# Reshaping a minibinder against a Bacillaceae phosphoesterase

The starting design was a 64-residue helical minibinder, and its target was a phosphoesterase from Bacillaceae, possibly a single domain of that protein.

Target sequence: MPRVLIISDSHGLTKEVRALKDHYQDQVEQLIHCGDSELDYQDDAMKGYHRVAGNCDYDAEYPEEASFTVAGVNFFVAHGHMDNVKMSLTPITYRASERDANIICHGHSHLAAATKVGDQLVINPGSIRLPRGRREETYAILDWDEDGLYHVHFYQLNGNEVTDLAMTTRLD

Starting design: MKTKKELDKEFWDLLYEYRLKYPDKDYDEFFYKINDLAYDKPDLNEEEIEKFEKIIEELKKALK

Backbone model:
């Protein structure tokens, strides 16, 4: 089963970002950082992540968005600060559709959630430093099978699962 | 005068201290104030910098 690691809004955390990469890099197909790392693009902790600029990222090397394919599934990654994600998921889903993406990863709000919008799955992994709506700092793991069943799980940095955030869904 | 980058770092570090000191309180009011002021801007003008500094002072007072 293909798997991806999704983190966001780390706001200066370096050791933790590196530790998540070191732990997961041999277990996942891709590593994704949805922005607001406040680290330089070339920081060793960030190398290996698909990484985008958030509103607190000033290194011009960061792209505004990323899109890519993982085991036949198309991903769109953007921080969300330009997409009004605090008010509606509609704008970011339209941008993702322009890239033919069914998996959307974003941050900005610090609110961990997985939400199905039509045939798209929208994942905010939350913040590994400053959660909102909950006390748990979180990151997300997405995996899926060849039959199109998707599982999203959320974890604290200590590895404990935040089970009530988990989601299983089909797309299409 | 401090840059937006320096203010961001100071703010998020202080907000983290607030989270640790007051684990039963949320900090949404500070989060919203910063987002309303600095949303989607790489730099702030002089007036906006002063407002950001004022929000940081409010957070420091809340930590006392």

The binder lay across a site made mostly of loops. Its first helix ran from the target's N55, C56 and Y58, met by binder K4, K5 and D8, toward target L130, where binder W12, L15 and Y16 gathered. Its second helix laid Y27 and F31 against the same area. Salt bridges tied binder D13, D24 and D28 to target R129, R135 and R132, respectively.

Every structure and outcome here came from a prediction model, and no binding was measured. At each step, a script mutated the best design so far, called the reference.

1. D8M+D13Q changed two acids in the first helix. D8 had packed on target C56 and hydrogen-bonded to Y58, while D13 had paired with target R129. The variant was far less likely to bind, by the model, and had no reliable pose. Methionine cannot replace the aspartate's hydrogen bonding well, and glutamine has no charge to offer arginine, so either could have been responsible.

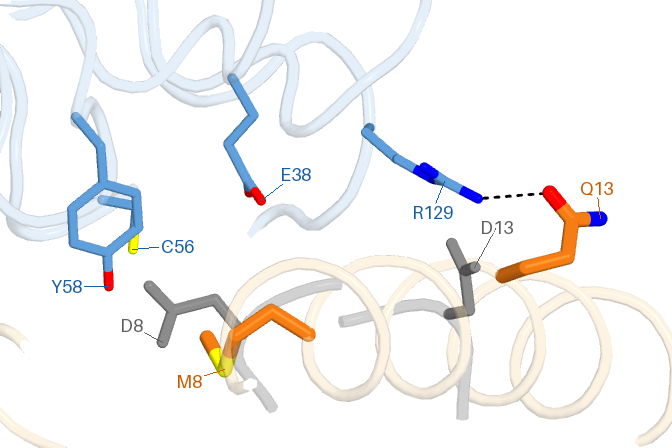
D8M+D13Q near target C56, Y58 and R129, with old side chains in gray, new ones in orange and target residues in blue. Each close-up shows one of several predicted models, with close polar atoms joined by dashes; only those that persist from model to model count as bonds in the text.

2. D8N+W12D+Y27F altered D8 again, along with W12, which had rested on target H11, C56, H110 and L130, and Y27, which had touched target L130 and hydrogen-bonded to the P131 backbone. Predicted binding fell sharply, and the model could not place the binder with confidence. Swapping a large ring for a small acid beside a leucine seemed costly, but the mutations were not tested separately.

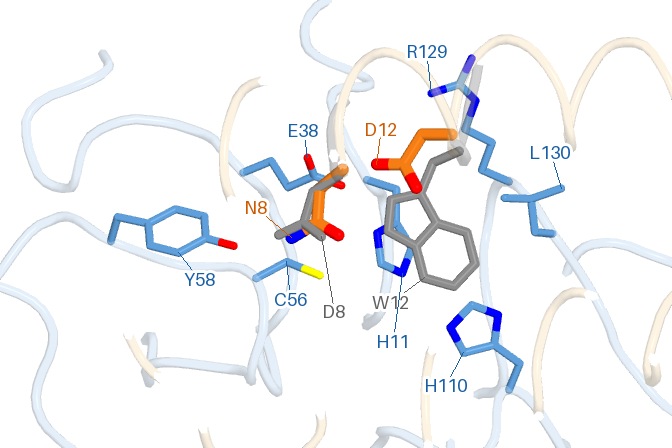
W12D and D8N laid onto the earlier pose, near target H11, C56, Y58, H110 and L130.

3. In K4L+K9E+D24V, the old K4 had hydrogen-bonded to target Y58 and the N55 backbone, K9 had grazed target E38, and D24 had paired with target R135. The set was predicted to diminish binding greatly, leaving no dependable pose. Leucine and valine lack polar side chains, and the new glutamate may have repelled target E38.

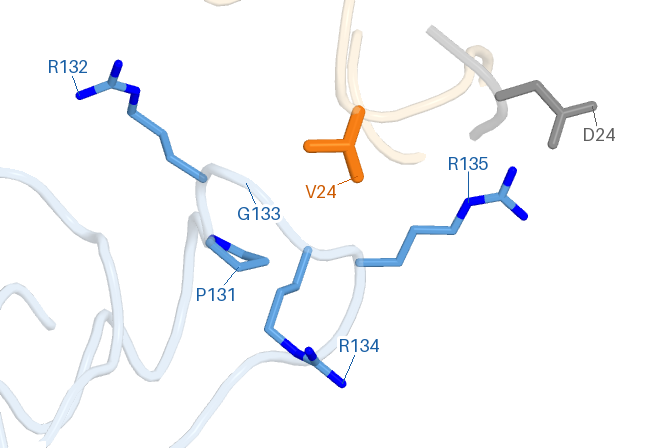
D24V laid onto the earlier pose, beside target residues P131 to R135.

4. D8M+Y32A combined the methionine at the C56 and Y58 contact with the removal of a tyrosine that had packed on target K86 and R132 and hydrogen-bonded to the latter. This design was less likely to bind, by the model. M8 only brushed target C56 and A32 only brushed R132, while binder K4 lost its hydrogen bonds. New ones from binder W12 and Y39 apparently did not compensate.

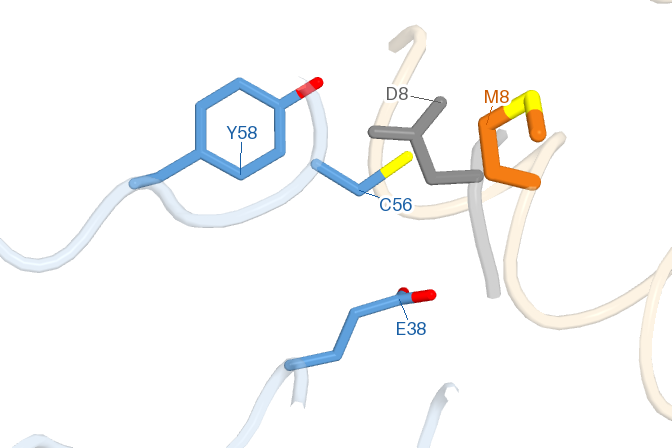
D8M with target E38, C56 and Y58.

5. D28S shortened the second-helix aspartate that had formed a salt bridge with target R132. On its own, it was predicted to diminish binding severely. No convincing pose remained, suggesting that this version of the binder relied on an acid near that arginine.

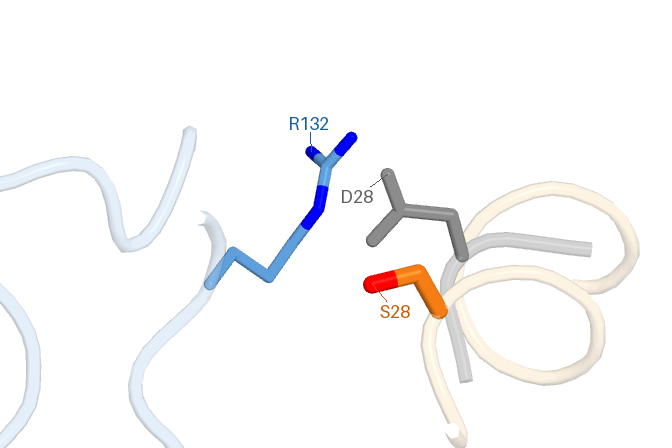
D28S beside target R132.

6. W12F+R19K+N35D touched both contacting helices. W12 had sat among target H11, C56, H110 and L130. R19 had reached target P131, E137 and the backbone of R129 and R135, while N35 had only skimmed target K86 and H108. The combination was predicted to boost binding and became the reference. F12 kept just H11 and L130, and K19 just the R129 backbone, but D35 formed salt bridges with target K86 and R132. An acid between those positive groups was the likeliest benefit, though it was never isolated.

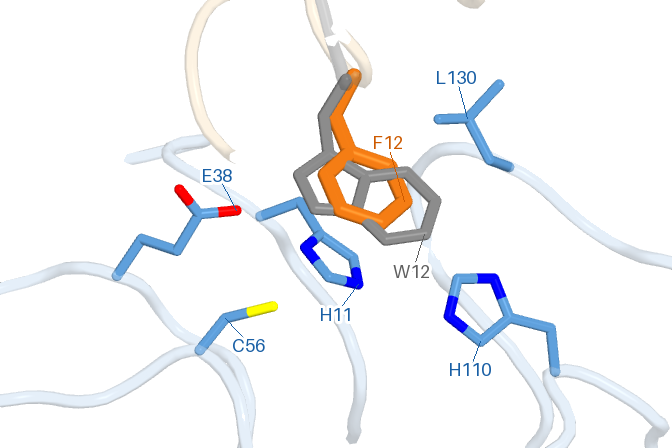
W12F among target H11, C56, H110 and L130.

7. F31D+D35G replaced a ring that had packed on target H110, L130 and R132, together with the new acid bridging K86 and R132. The model rated the variant much less likely to bind and found no trustworthy placement. The pair gave up both nonpolar packing and charge pairing, and glycine may also have loosened the helix.

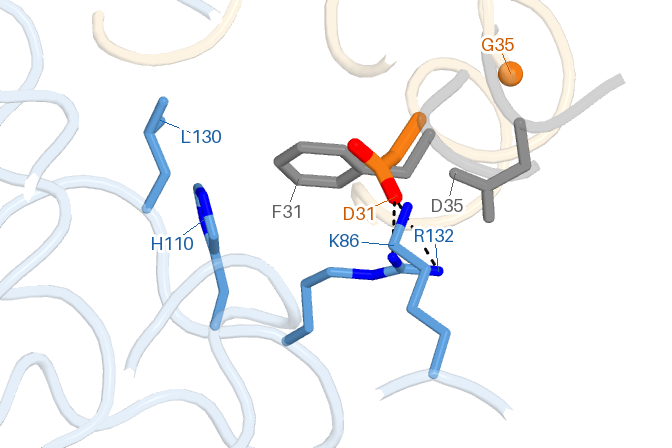
F31D+D35G near target K86, H110, L130 and R132.

8. K33S changed a second-helix lysine that had no lasting contact with the target. A steep drop in predicted binding followed, with the pose left uncertain. The contacts did not explain it, although serine does favor helices less than lysine.

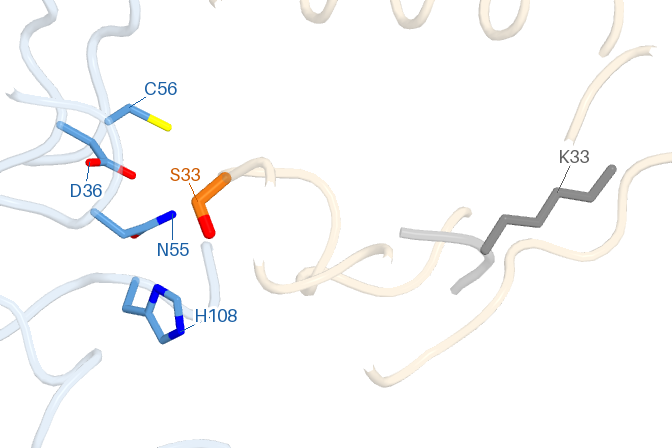
K33S laid onto the earlier pose, with target D36, N55, C56 and H108.

9. F12W+D24Q restored tryptophan where phenylalanine had touched target H11 and L130, and neutralized an aspartate that by then barely reached target R135. The result was more likely to bind, by the model, and took over as the reference. W12 regained target H110, while Q24 still only grazed R135. Binder K19 and Y27 settled onto target P131, and D28 traded its R132 salt bridge for a hydrogen bond to the G133 backbone. The larger ring plausibly filled its site better.

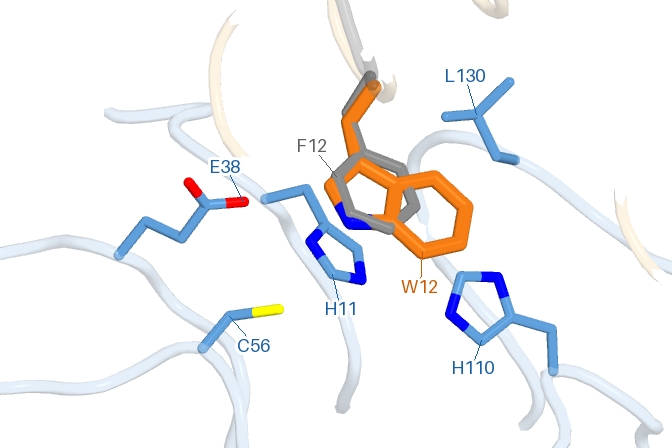
F12W among target H11, H110 and L130.

10. W12F alone shrank the ring lying on target H11, H110 and L130. It was predicted to diminish binding. F12 lost H110, and binder Y27 and F31 came away from target P131. This direct comparison favored tryptophan, probably for its broader surface, and implied that step 6 had improved despite its phenylalanine.

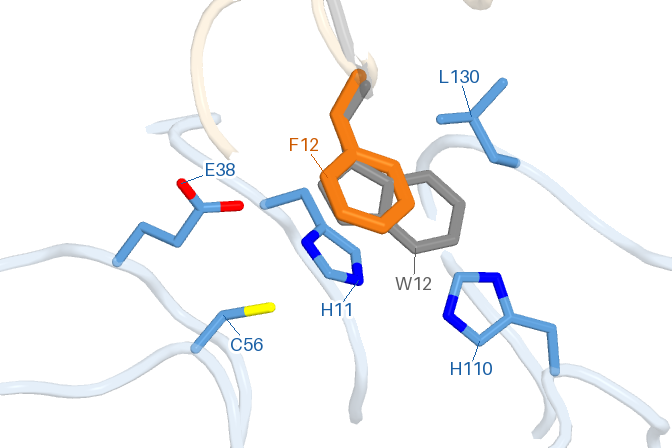
W12F with target H11, H110 and L130.

11. W12F+D43V+E50K made the same ring swap and changed two acids with no steady target contact, one in a loop and one in the third helix. By the model, binding became less likely. F12 again missed target H110, while V43 and K50 stayed off the target. Binder Y39 also left target C56, and D40 lost its hydrogen bond to H108. The smaller ring could have accounted for the decline, leaving the other mutations' effects unclear.

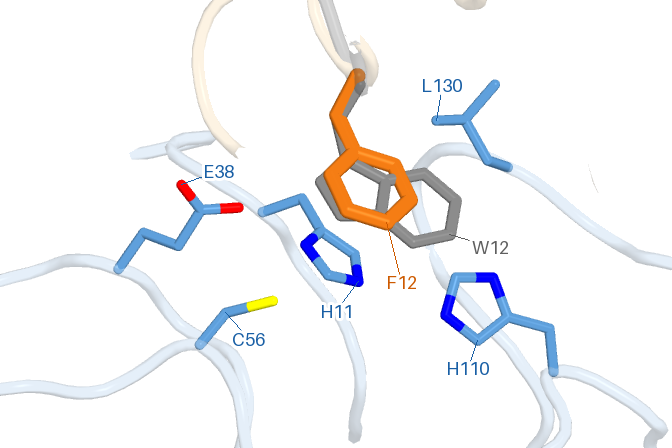
W12F near target H11, C56, H110 and L130.

12. W12F+E29K paired the smaller ring at the H11, H110 and L130 site with a charge reversal at E29, which had no regular target partner. Together they were predicted to diminish binding heavily. F12 exchanged target H110 for C56, K29 made no steady contact, and binder K4 lost the target's N55 backbone. The drop exceeded that of W12F alone, perhaps because added positive charge suited this arginine-rich surface poorly.

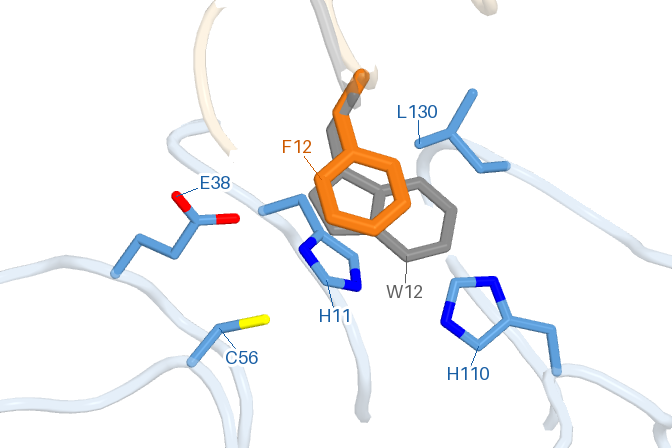
W12F beside target H11, E38, C56, H110 and L130.

13. W12F+Q24D+I55V undid step 9 at the ring site and at the residue grazing target R135, and trimmed a third-helix isoleucine away from the interface. The variant came out less likely to bind, by the model. F12 touched target H11, C56 and L130, and D24 hardly reached R135. Binder D28 recovered its salt bridge with target R132 but lost G133, so that bridge apparently could not offset the other changes.

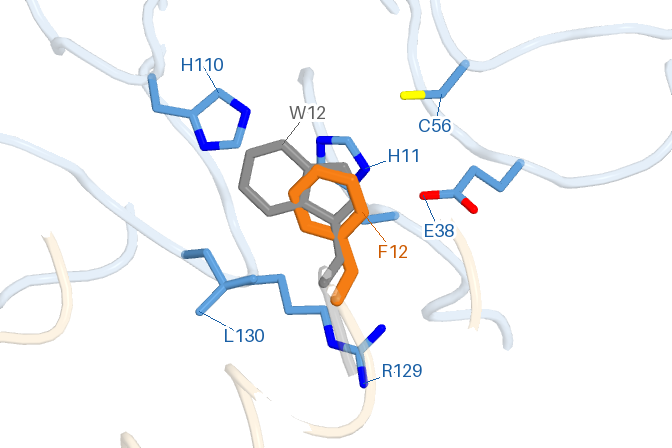
W12F with target H11, C56, H110, R129 and L130.

14. K5I put a branched, nonpolar side chain where lysine had packed on target Y58. Predicted binding diminished. I5 still lay on Y58, and binder Y39 gained a contact with target N55, so the contacts offered no clear cause. A flexible chain with a charged tip may simply have suited this edge better.

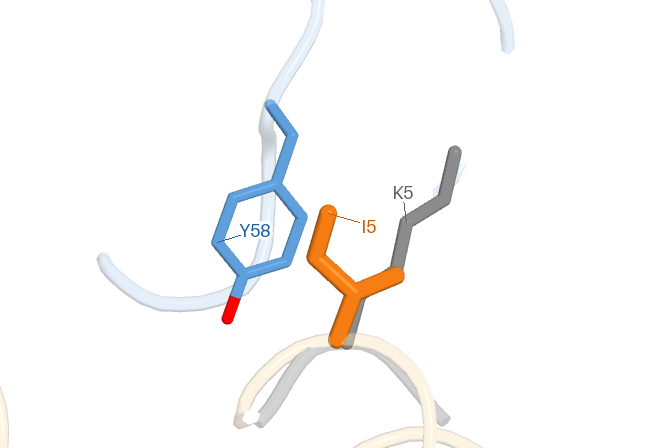
K5I against target Y58.

15. L15F enlarged a first-helix residue that had packed on target L130. This design was far less likely to bind, by the model, which settled on no firm pose. With binder W12 also against that leucine, there may have been no room for another ring.

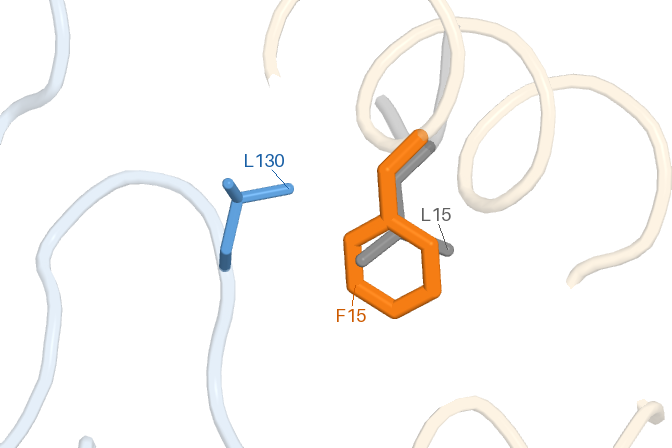
L15F next to target L130.

16. W12N placed a small polar residue at the tryptophan's contact with target H11, H110 and L130. The model predicted a large loss of binding. N12 still touched H11 and L130 and hydrogen-bonded to target H11 and E38, but H110 was lost, as were contacts from binder F31, Y39 and D40. Hydrogen bonds seemed a poor substitute for aromatic bulk here.

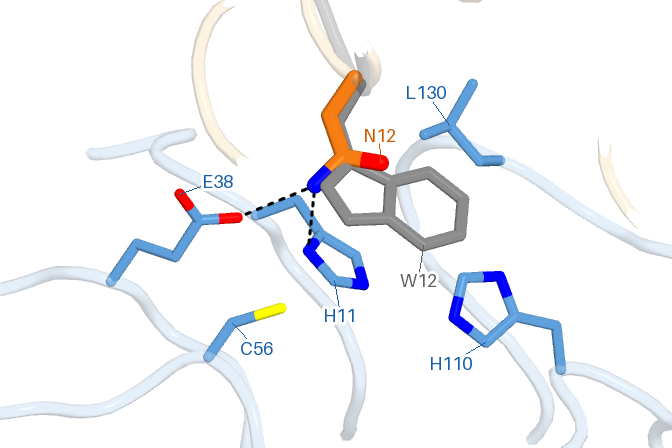
W12N among target H11, E38, H110 and L130.

17. L15W+Y16D+D40E changed the leucine on target L130, the tyrosine on target R129 and L130, and a loop aspartate hydrogen-bonded to target H108. Binding was much less likely, by the model, and no credible pose emerged. Crowding at position 15 would fit step 15, though losing the tyrosine's packing or lengthening the acid could also have mattered.

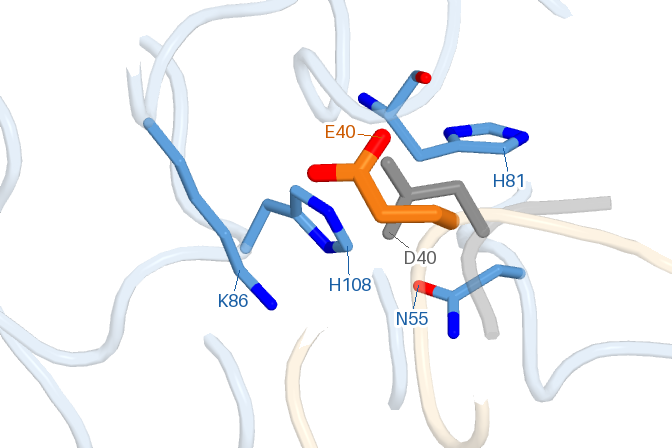
D40E laid onto the earlier pose, near target N55, H81, K86 and H108.

18. In D28Q+F31Y+D40E, D28 had held the target's G133 backbone, F31 had packed on target H110, P131 and R132, and D40 had bonded to target H108. These mutations were predicted to diminish binding markedly. Yet Q28 added the target's R134 backbone, Y31 hydrogen-bonded to H110 and the L130 backbone, and E40 paired with K86. Meanwhile, binder positions 19, 27 and 31 all lost their packing on target P131. That loss, or the missing charge at 28, may have outweighed the new bonds.

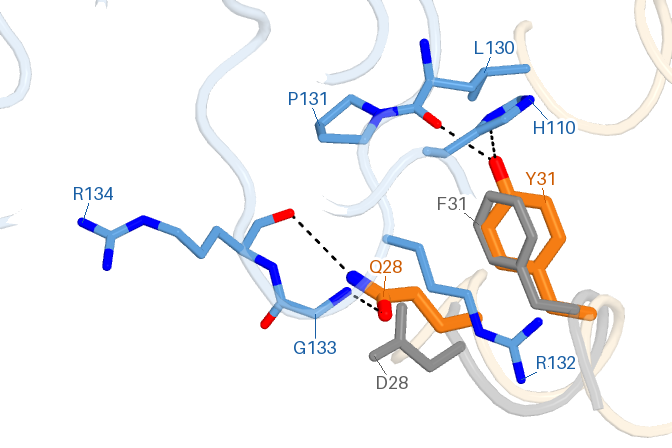
F31Y and D28Q near target H110 and residues L130 to R134.

19. D43V, this time alone, replaced the loop aspartate that had no steady contact with the target. It was predicted to boost binding and became the reference. V43 also stayed off the target, but binder Q24 now hydrogen-bonded to target R135 and the R134 backbone, while Y32 left R132. Any benefit was presumably indirect, perhaps through the loop's shape, and may have been masked in step 11.

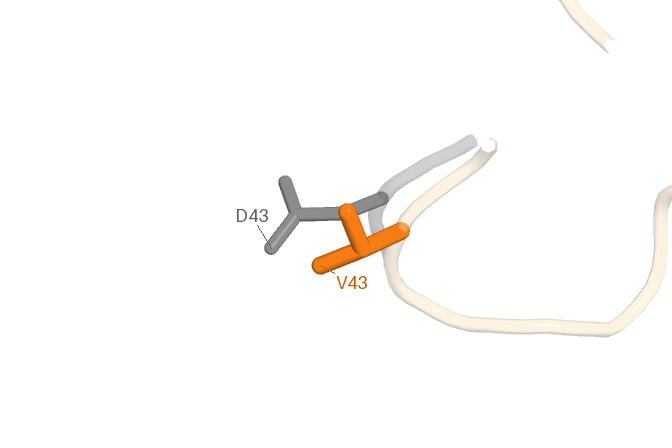
D43V, with no target residue close enough to be drawn.

The best design overall came from step 19 and differed from the start by R19K+D24Q+N35D+D43V. It was far more likely to bind, by the model, and its predicted interface was confident.

Final design: MKTKKELDKEFWDLLYEYKLKYPQKDYDEFFYKIDDLAYDKPVLNEEEIEKFEKIIEELKKALK

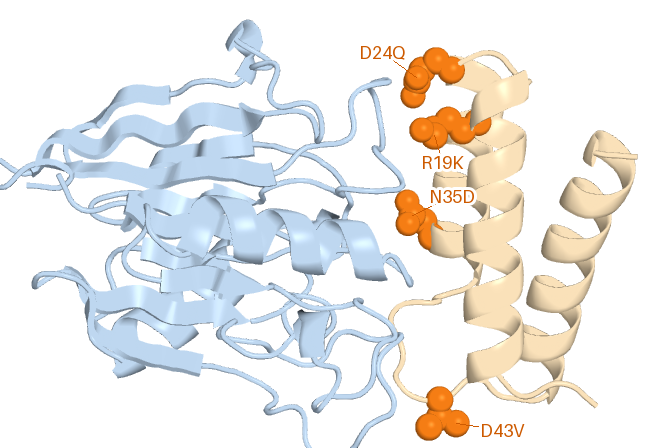
The final complex, with the target in pale blue, the binder in pale orange and side chains that differ from the start as orange spheres.

For this target, the predictions favored a closely fitted nonpolar center. Binder position 12 did best with tryptophan against target H11, H110 and L130, and position 15 with leucine rather than a ring. Binder Y27 and F31 covered target P131, and every variant that changed either fared worse, though always alongside other mutations.

Around that center, the model favored acids facing the target's basic residues: binder D35 between target K86 and R132, D40 by K86 and H108, and D13 at R129. Binder D28 stayed as well, ending on the target's G133 backbone, with neutral Q24 bonding to R134 and R135. At the other end, binder K4, K5 and D8 supplied hydrogen bonds and packing to target N55, C56 and Y58. Most of these polar positions were tested only in combination.

The predictions argued against shrinking W12, enlarging L15, putting isoleucine at 5, removing the acid at 28, or trading packing for extra hydrogen bonds. Positions off the interface also deserved care, since serine at 33 sharply diminished predicted binding and valine at 43 boosted it.